Researcher: The target is an ArnR1-like winged helix-turn-helix domain-containing protein from a Candidatus Bathyarchaeota archaeon: MVDGLAGKRRGRIEIMMDILDRASKGMNKTDIGYGANLNLNMVNGYLPLLMKRGLIVRVDGETGDIFRITQKGRKVLKNYREIEKIT

The starting nanobody, numbered sequentially, is: QVQLQESGGGLVQAGGSLRLSCAASGTSFSNDQFGWYRQAPGKEREFVAAIVWDDATNYADSVKGRFTISRDNAKNTVYLQMNSLKPEDTAVYYCAVRRLSPGLSPSRTYWGQGTQVTVSS

Here is the predicted structure of the unmutated complex.
């Protein structure tokens, strides 16, 4: 039967945290995709979700939008990292 | 109706400082993104700085460490503190407001009329 590539897939929460980590200094959409190892479709799916949850904001930049982690997003990322240390 | 009025421009020697102000009306001040842009003669308008509802900021590389954007919600005013000014900072500076979308739609930018900053050597 069909098995997924379990050893090669990140869970949804891990992907969201990778995006938050990349957005810590502010980063455009393309560089977030490269840095978090996401294709365009995935980036276009996750960014609106993260913005709706108030974890990332869209900020103007020199060559287009910059996506930057919010204070709420930083707290979520910190808590995720603390939990990850225990497990 | 969105209205933006810049002030504080002028002539200053290199190494000097200026503080620009942008009085805003007709906006949801606490929820909108505000920014400063500049345009030198014969050049395209370029991004300088932006501030959003979470007080997160972003700066053009050429002004990082020298310019600071800030806001005063009680006065509906956005500021640009410009320190260590250089002749290449000479431009018309525009205040702008951009309505933030949850990332689903393009936002629209509204512009002020601009204020001239001239930095002599």
């Amino acid at each position: 039967m069909v098995d997924g590539l379990a050893g090669k897939r990140r869970g949804r929460i891990e992907i969201m945290m990778d995006i938050l980590d990349r957005a810590s200094k502010g980063m455009n959409k393309t560089d977030i995709g490269y840095g978090a190892n996401l294709n365009l479709n995935m980036v276009n799916g996750y960014l609106p979700l993260l913005m709706k949850r108030g974890l990332i904001v869209r900020v103007d930049g020199e060559t287009g939008d910059i996506f930057r982690i919010t204070q709420k997003g930083r707290k979520v990322l910190k808590n995720y990292r603390e939990i990850e240390k225990i497990t | 109706q969105v209205q933006l009025q810049e002030s504080g421009g002028g002539l200053v020697q290199a190494g000097g400082s200026l503080r620009l102000s942008c009085a805003a009306s007709g906006t949801s001040f606490s929820n909108d993104q505000f920014g400063w842009y500049r345009q030198a003669p014969g050049k395209e308008r370029e991004f300088v700085a932006a501030i959003v509802w979470d007080d997160a900021t972003n700066y053009a590389d050429s002004v990082k460490g020298r310019f600071t954007i800030s806001r005063d919600n009680a006065k509906n005013t956005v500021y640009l503190q410009m320190n260590s000014l250089k002749p290449e900072d000479t431009a018309v500076y525009y205040c702008a407001v951009r309505r933030l979308s949850p990332g689903l739609s393009p936002s629209r930018t509204y512009w002020g009329q601009g204020t001239q900053v001239t930095v002599s050597s």

Modeller: All structures and binding outcomes here are computed predictions, not measurements.

Researcher: Is the binder swap T109F predicted to be harmful or helpful?

Modeller: Very harmful, apparently. Thr109 in CDR3 has no stable target contact, yet with phenylalanine the binder cannot be placed reliably. The contacts don't explain why.

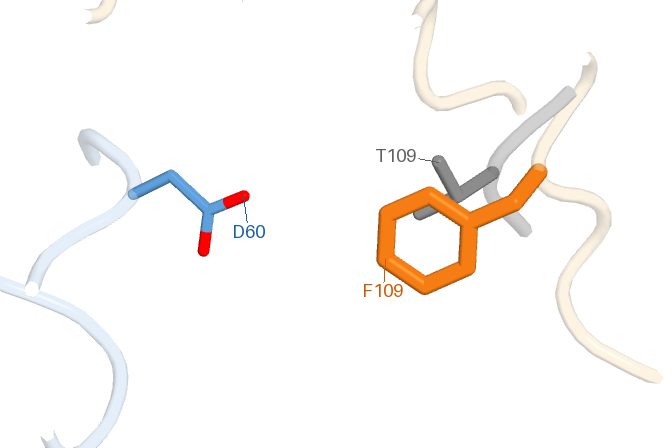
T109F overlaid on the parent's pose near target Asp60, with the old side chain gray, the new orange and target residues blue. Each close-up shows one of several predicted models, with close polar atoms joined by dashes; only those that persist from model to model count as bonds in the text.

Researcher: What's the predicted effect of S105T on binding?

Modeller: Neutral. Serine and threonine at this CDR3 position both just graze target Arg58. The parent sequence stays.

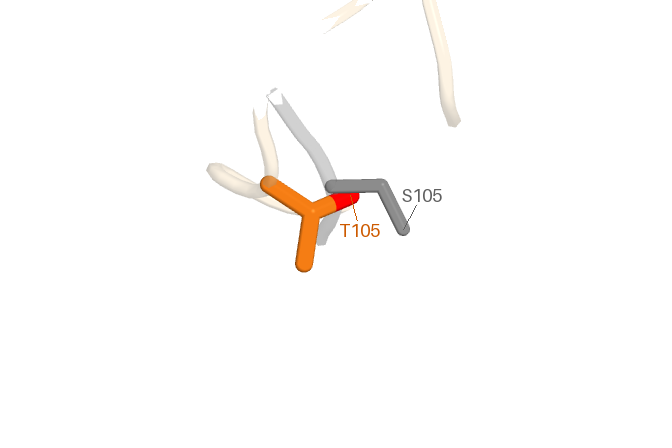
S105T, with no target residue near enough to draw.

Researcher: Is W53K predicted to strengthen or weaken binding?

Modeller: To strengthen it, so it joins the parent sequence. Trp53 in CDR2 rests against target Val57 and Thr70, whereas lysine finds no lasting partner, and binder Asp54 also eases off Thr70. Those losses don't explain the gain, but suggest the large ring is dispensable.

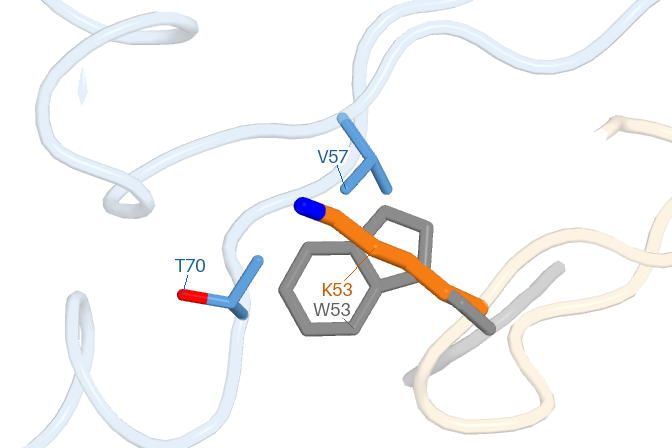
W53K beside target Val57 and Thr70.

Researcher: How is L104Y classed by the prediction: stronger binder, weaker binder or no change?

Modeller: Much weaker binder. Leu104 in CDR3 nestles among target Asn44, Leu47, Pro48 and Phe67. Tyrosine meets target Lys29 instead, and binder Gln33 and Ser105 lose their hydrogen bonds to target Arg58. This largely nonpolar patch probably fits leucine better than a longer, polar-tipped ring.

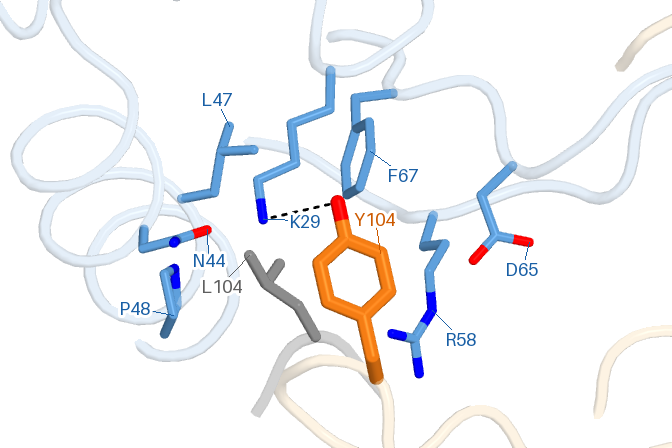
L104Y with target Lys29, Asn44, Leu47, Pro48 and Phe67.

Researcher: Does D54Y+L104D+S105R look harmful or helpful?

Modeller: Very harmful in the prediction, with no dependable pose. In the parent sequence, CDR2's Asp54 grazes target Thr70, Leu104 occupies the nonpolar patch, and Ser105's backbone bonds to target Arg58. Putting a charge in that patch is a plausible cause, but no swap is isolated.

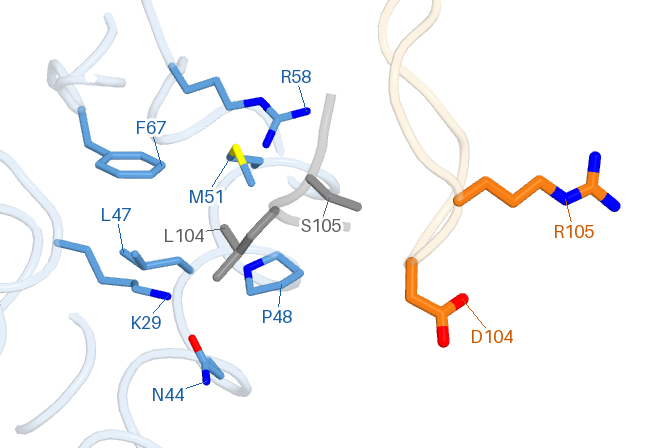
L104D and S105R overlaid on the parent's pose near target Leu47, Pro48, Arg58 and Phe67.

Researcher: What's the expected effect of A50S+V52I+S101G?

Modeller: Negative. In CDR2, Ser50 adds a hydrogen bond to target Asp60's backbone, where alanine made only slight contact, and Ile52 keeps valine's contacts with target Val57 and Val59. CDR3's position 101 still skims target Arg58. Binder Gln33 loses Val59, possibly through crowding, though the blame can't be divided.

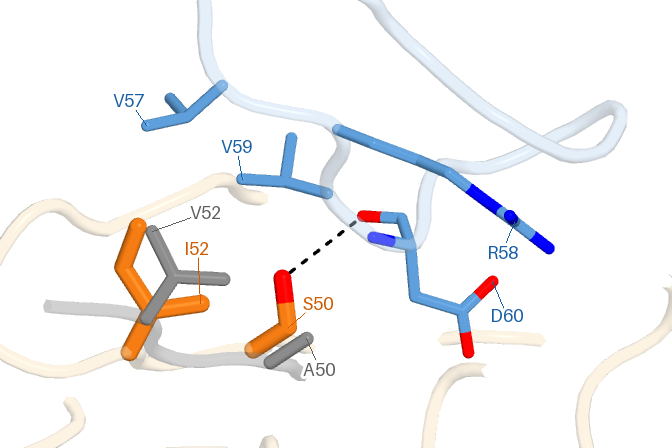
V52I and A50S beside target Val57 through Asp60.

Researcher: Should S101K strengthen or weaken binding?

Modeller: Neither; predicted binding stays about the same. Lysine, like serine, hardly reaches target Arg58, and binder Leu104 loses touch with target Leu47 at no evident cost. The swap isn't kept.

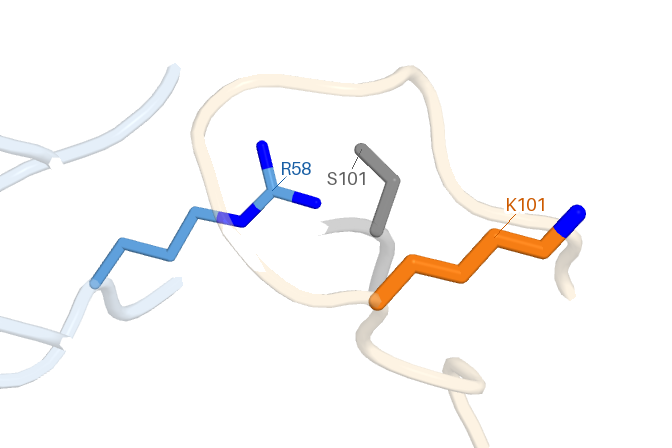
S101K near target Arg58.

Researcher: Which bin does K53V+S101T+S105R fall into: stronger, weaker or unchanged?

Modeller: Weaker predicted binding. Position 53 still lacks a regular partner, 101 still brushes target Arg58, and 105 keeps its backbone bond to it. Binder Ala56 even gains contact with target Arg68, so the contacts leave the decline unexplained.

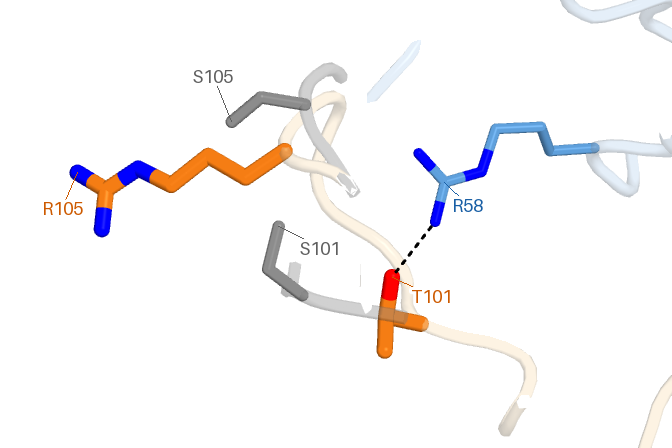
S105R and S101T near target Arg58.

Researcher: Is N58K expected to harm or help?

Modeller: To harm, severely, leaving no trustworthy pose. Binder Asn58 in CDR2 lies against target Val59 and Ile66 and hydrogen-bonds to target Asp60's backbone. A long, charged lysine probably cannot reproduce that compact amide's fit.

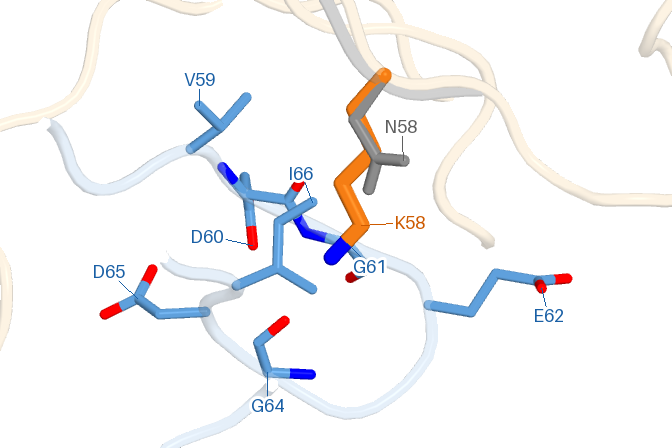
N58K overlaid on the parent's pose near target Val59, Asp60 and Ile66.

Researcher: What does Q33T do to predicted binding?

Modeller: The effect is strongly negative, and the pose becomes uncertain. Gln33 in CDR1 hydrogen-bonds to the target backbone at Arg58 and Asp60 and leans on Val59. Threonine is probably too short to reach that strand in the same way.

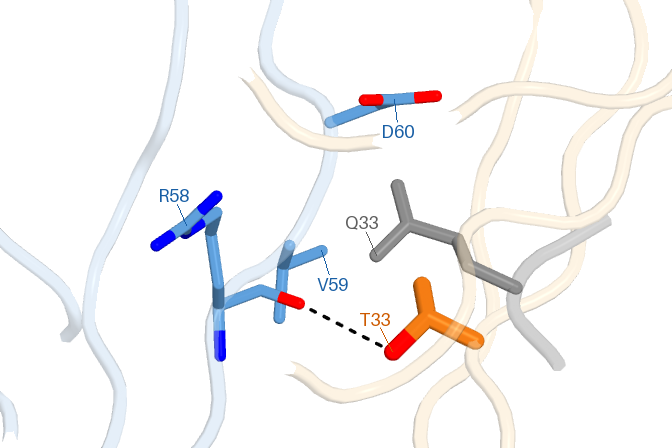
Q33T with target Arg58, Val59 and Asp60.

Researcher: Does L100I+P102L+L104P strengthen or weaken modelled binding?

Modeller: It weakens it greatly. Within CDR3, Leu102 reaches target Met51 where proline had no partner, but Ile100 loosens leucine's contact with target Arg58, Pro104 leaves the nonpolar patch, and Ser105 loses its bond to Arg58. Losing Leu104 is a likely contributor, though it isn't isolated here.

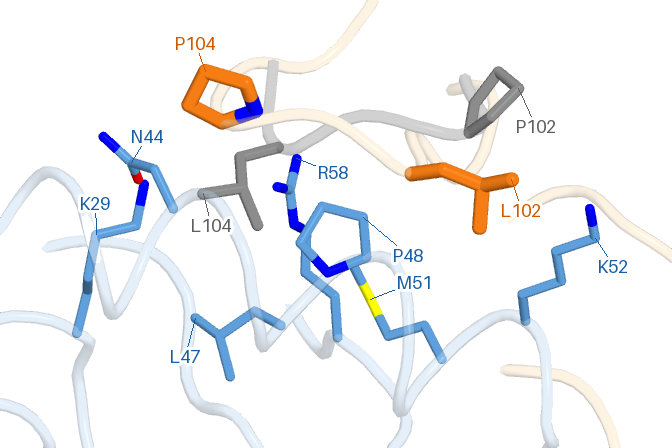
L104P and P102L with target Leu47, Pro48, Met51 and Arg58.

Researcher: Sort R98K: stronger binder, weaker binder or no change?

Modeller: No real change is predicted. Arg98 in CDR3 forms salt bridges with target Asp60 and Asp65 but sits near the like-charged target Arg58. Lysine bridges only to Asp60 and avoids that repulsion, while binder Ser107 gains a hydrogen bond to Arg58. These may cancel out. Arg98 stays.

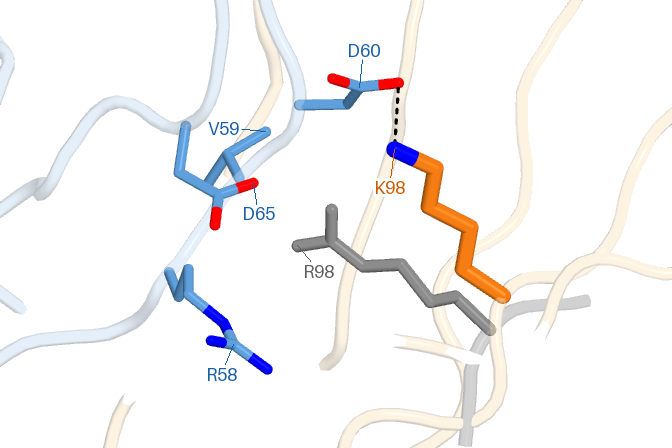
R98K with target Arg58, Asp60 and Asp65.

Researcher: Is L104T harmful or helpful to computed binding?

Modeller: Very harmful, apparently. Threonine has no hold on leucine's patch. Binder Gln33 and Ser105 lose their bonds to target Arg58, and binder Arg98 sits less snugly on target Asp60, although Gln33 gains a bond there. Taken with tyrosine, this suggests the patch needs both leucine's shape and its nonpolar character.

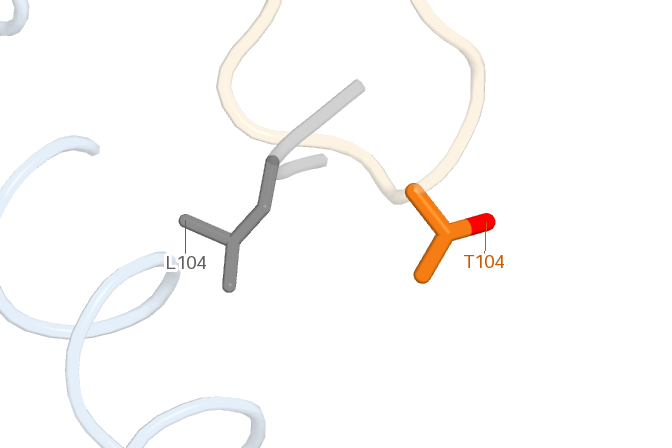
L104T, with the old binder overlaid on the new pose and no target residue near enough to draw.

Researcher: What's the modelled effect of G103Y?

Modeller: Negative. Gly103 in CDR3 bonds through its backbone to target Arg58; tyrosine lies against target Lys52 instead. Binder Ser101 and Pro102 pick up target Arg58 and Pro48, respectively, but Leu104 loses target Asn44, and Gln33 trades its bond to Arg58 for one to target Asp60. The bulky ring seems to shift the loop.

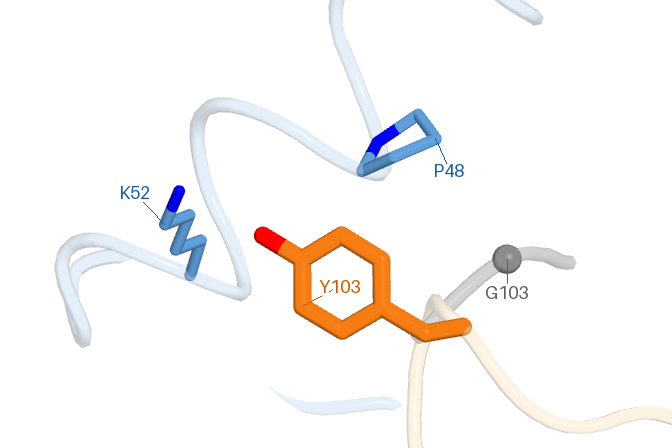
G103Y with target Pro48 and Lys52.

Researcher: Is A56I expected to strengthen or weaken binding?

Modeller: To strengthen it, and it joins W53K in the parent sequence. Ala56 in CDR2 only skims target Val57, Val59 and Arg68. Isoleucine settles against Val57, Arg68 and Thr70, probably filling space that alanine leaves empty. Hydrogen bonds also appear from binder Asn58 to target Arg68, and from binder Ser101's backbone to target Arg58.

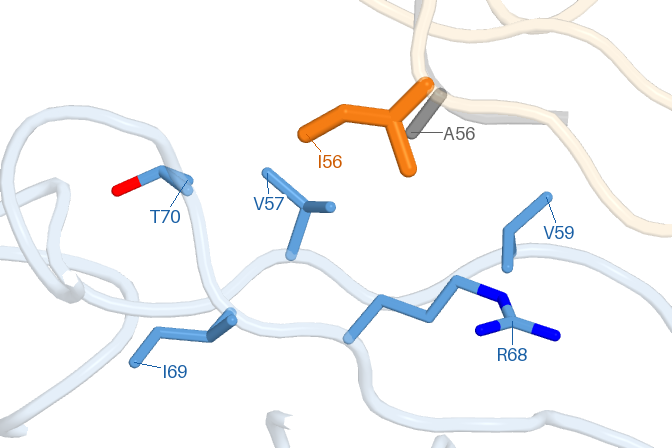
A56I with target Val57, Arg68 and Thr70.

Researcher: On this parent sequence, is S101K stronger, weaker or unchanged?

Modeller: Predicted binding is about unchanged, so serine stays. Both residues bond to target Arg58 through the backbone, which may be why the side chain matters little.

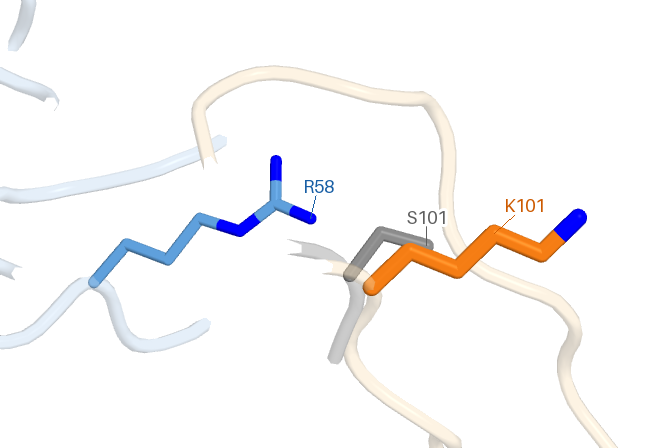
S101K beside target Arg58.

Researcher: Is S30G+R99H+T109F predicted to be harmful or helpful?

Modeller: Helpful, apparently, and all are carried forward. Positions 30 in CDR1 and 99 in CDR3 have no persistent target contact before or after, while Phe109 now grazes target Asp60. Binder Lys53 gains contact with target Val57, and Ser107 bonds to target Arg58. Meanwhile, Gln33 loses target Val59 and Arg98 its bridge to Asp60. No single swap earns the credit, and T109F alone fares badly in the starting sequence, so context seems to matter.

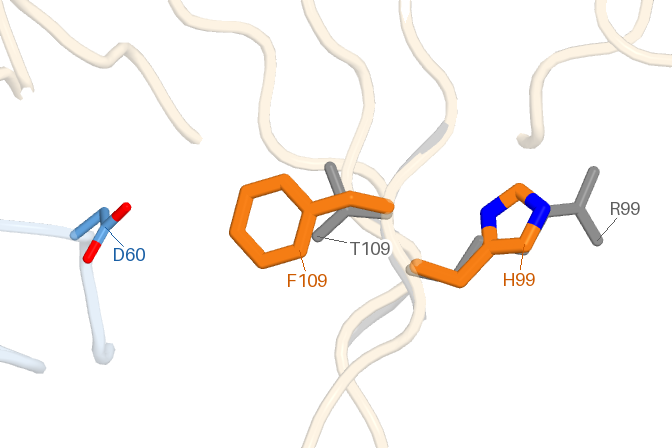
T109F and R99H with target Asp60.

Researcher: What's the predicted effect of A50Y?

Modeller: Strongly negative, with no convincing placement of the binder. Ala50 lightly touches target Val59 and Asp60, and there is probably no room for a ring.

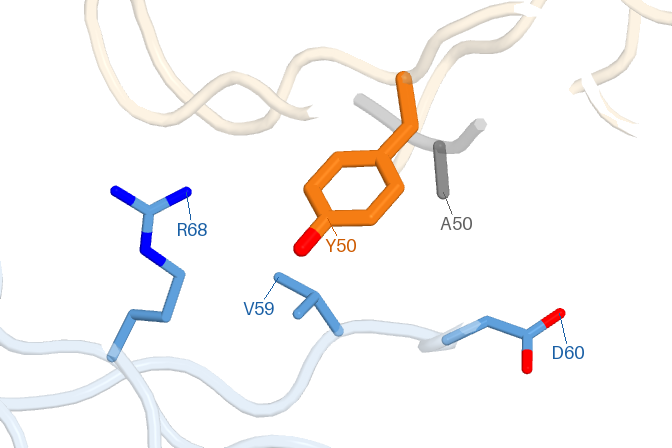
A50Y overlaid on the parent's pose near target Val59, Asp60 and Arg68.

Researcher: Would G103T strengthen or weaken binding?

Modeller: Neither; the prediction hardly moves, and glycine stays. Gly103 now brushes target Pro48, Met51 and Arg58, while threonine makes a backbone bond to Arg58. Binder Pro102 gains Met51 and Lys53 loses target Val57. A modest side chain seems easier to accommodate here than tyrosine.

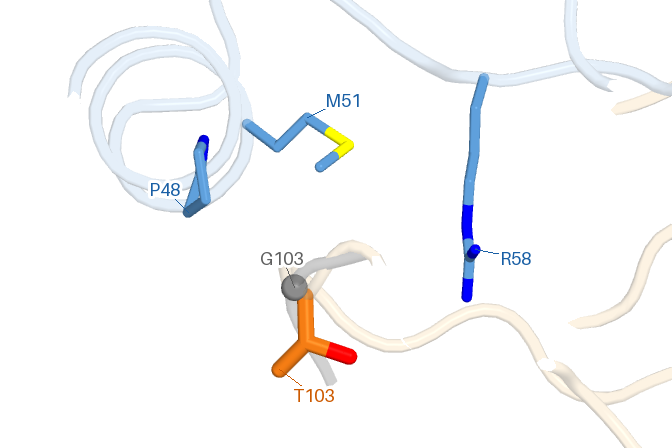
G103T with target Pro48, Met51 and Arg58.

Researcher: Which design is best overall?

Modeller: S30G+W53K+A56I+R99H+T109F, predicted to bind far better than the start, with a confidently modelled interface: QVQLQESGGGLVQAGGSLRLSCAASGTSFGNDQFGWYRQAPGKEREFVAAIVKDDITNYADSVKGRFTISRDNAKNTVYLQMNSLKPEDTAVYYCAVRHLSPGLSPSRFYWGQGTQVTVSS

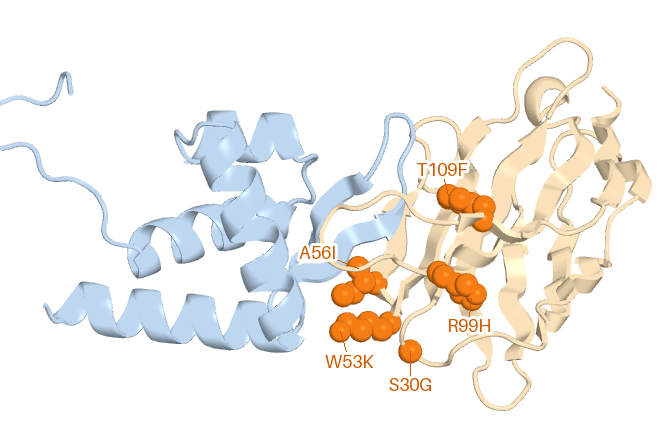
The final complex, with the target pale blue, the binder pale orange and the changed side chains as orange spheres.

Researcher: What does this target want from a binder?

Modeller: The predictions favor amides at binder Gln33 and Asn58, hydrogen-bonding to the target strand's backbone at Asp60. In the framework, Tyr37 bonds to that aspartate and Phe47 covers target Asp60 through Glu62, though neither is varied.

They also favor well-fitted aliphatic side chains: Leu104 in the target patch around Leu47, Pro48, Met51 and Phe67, Ile56 against target Val57, Arg68 and Thr70, and Val52 on target Val57 and Val59. Arginine or lysine at binder position 98 suits the target's aspartates, while CDR3's Leu100, Ser105 and Ser107 engage target Arg58. At binder position 53, lysine is preferred to tryptophan.

They argue against replacing Leu104, shortening Gln33, putting lysine in place of Asn58, or adding bulky rings at binder positions 50 and 103.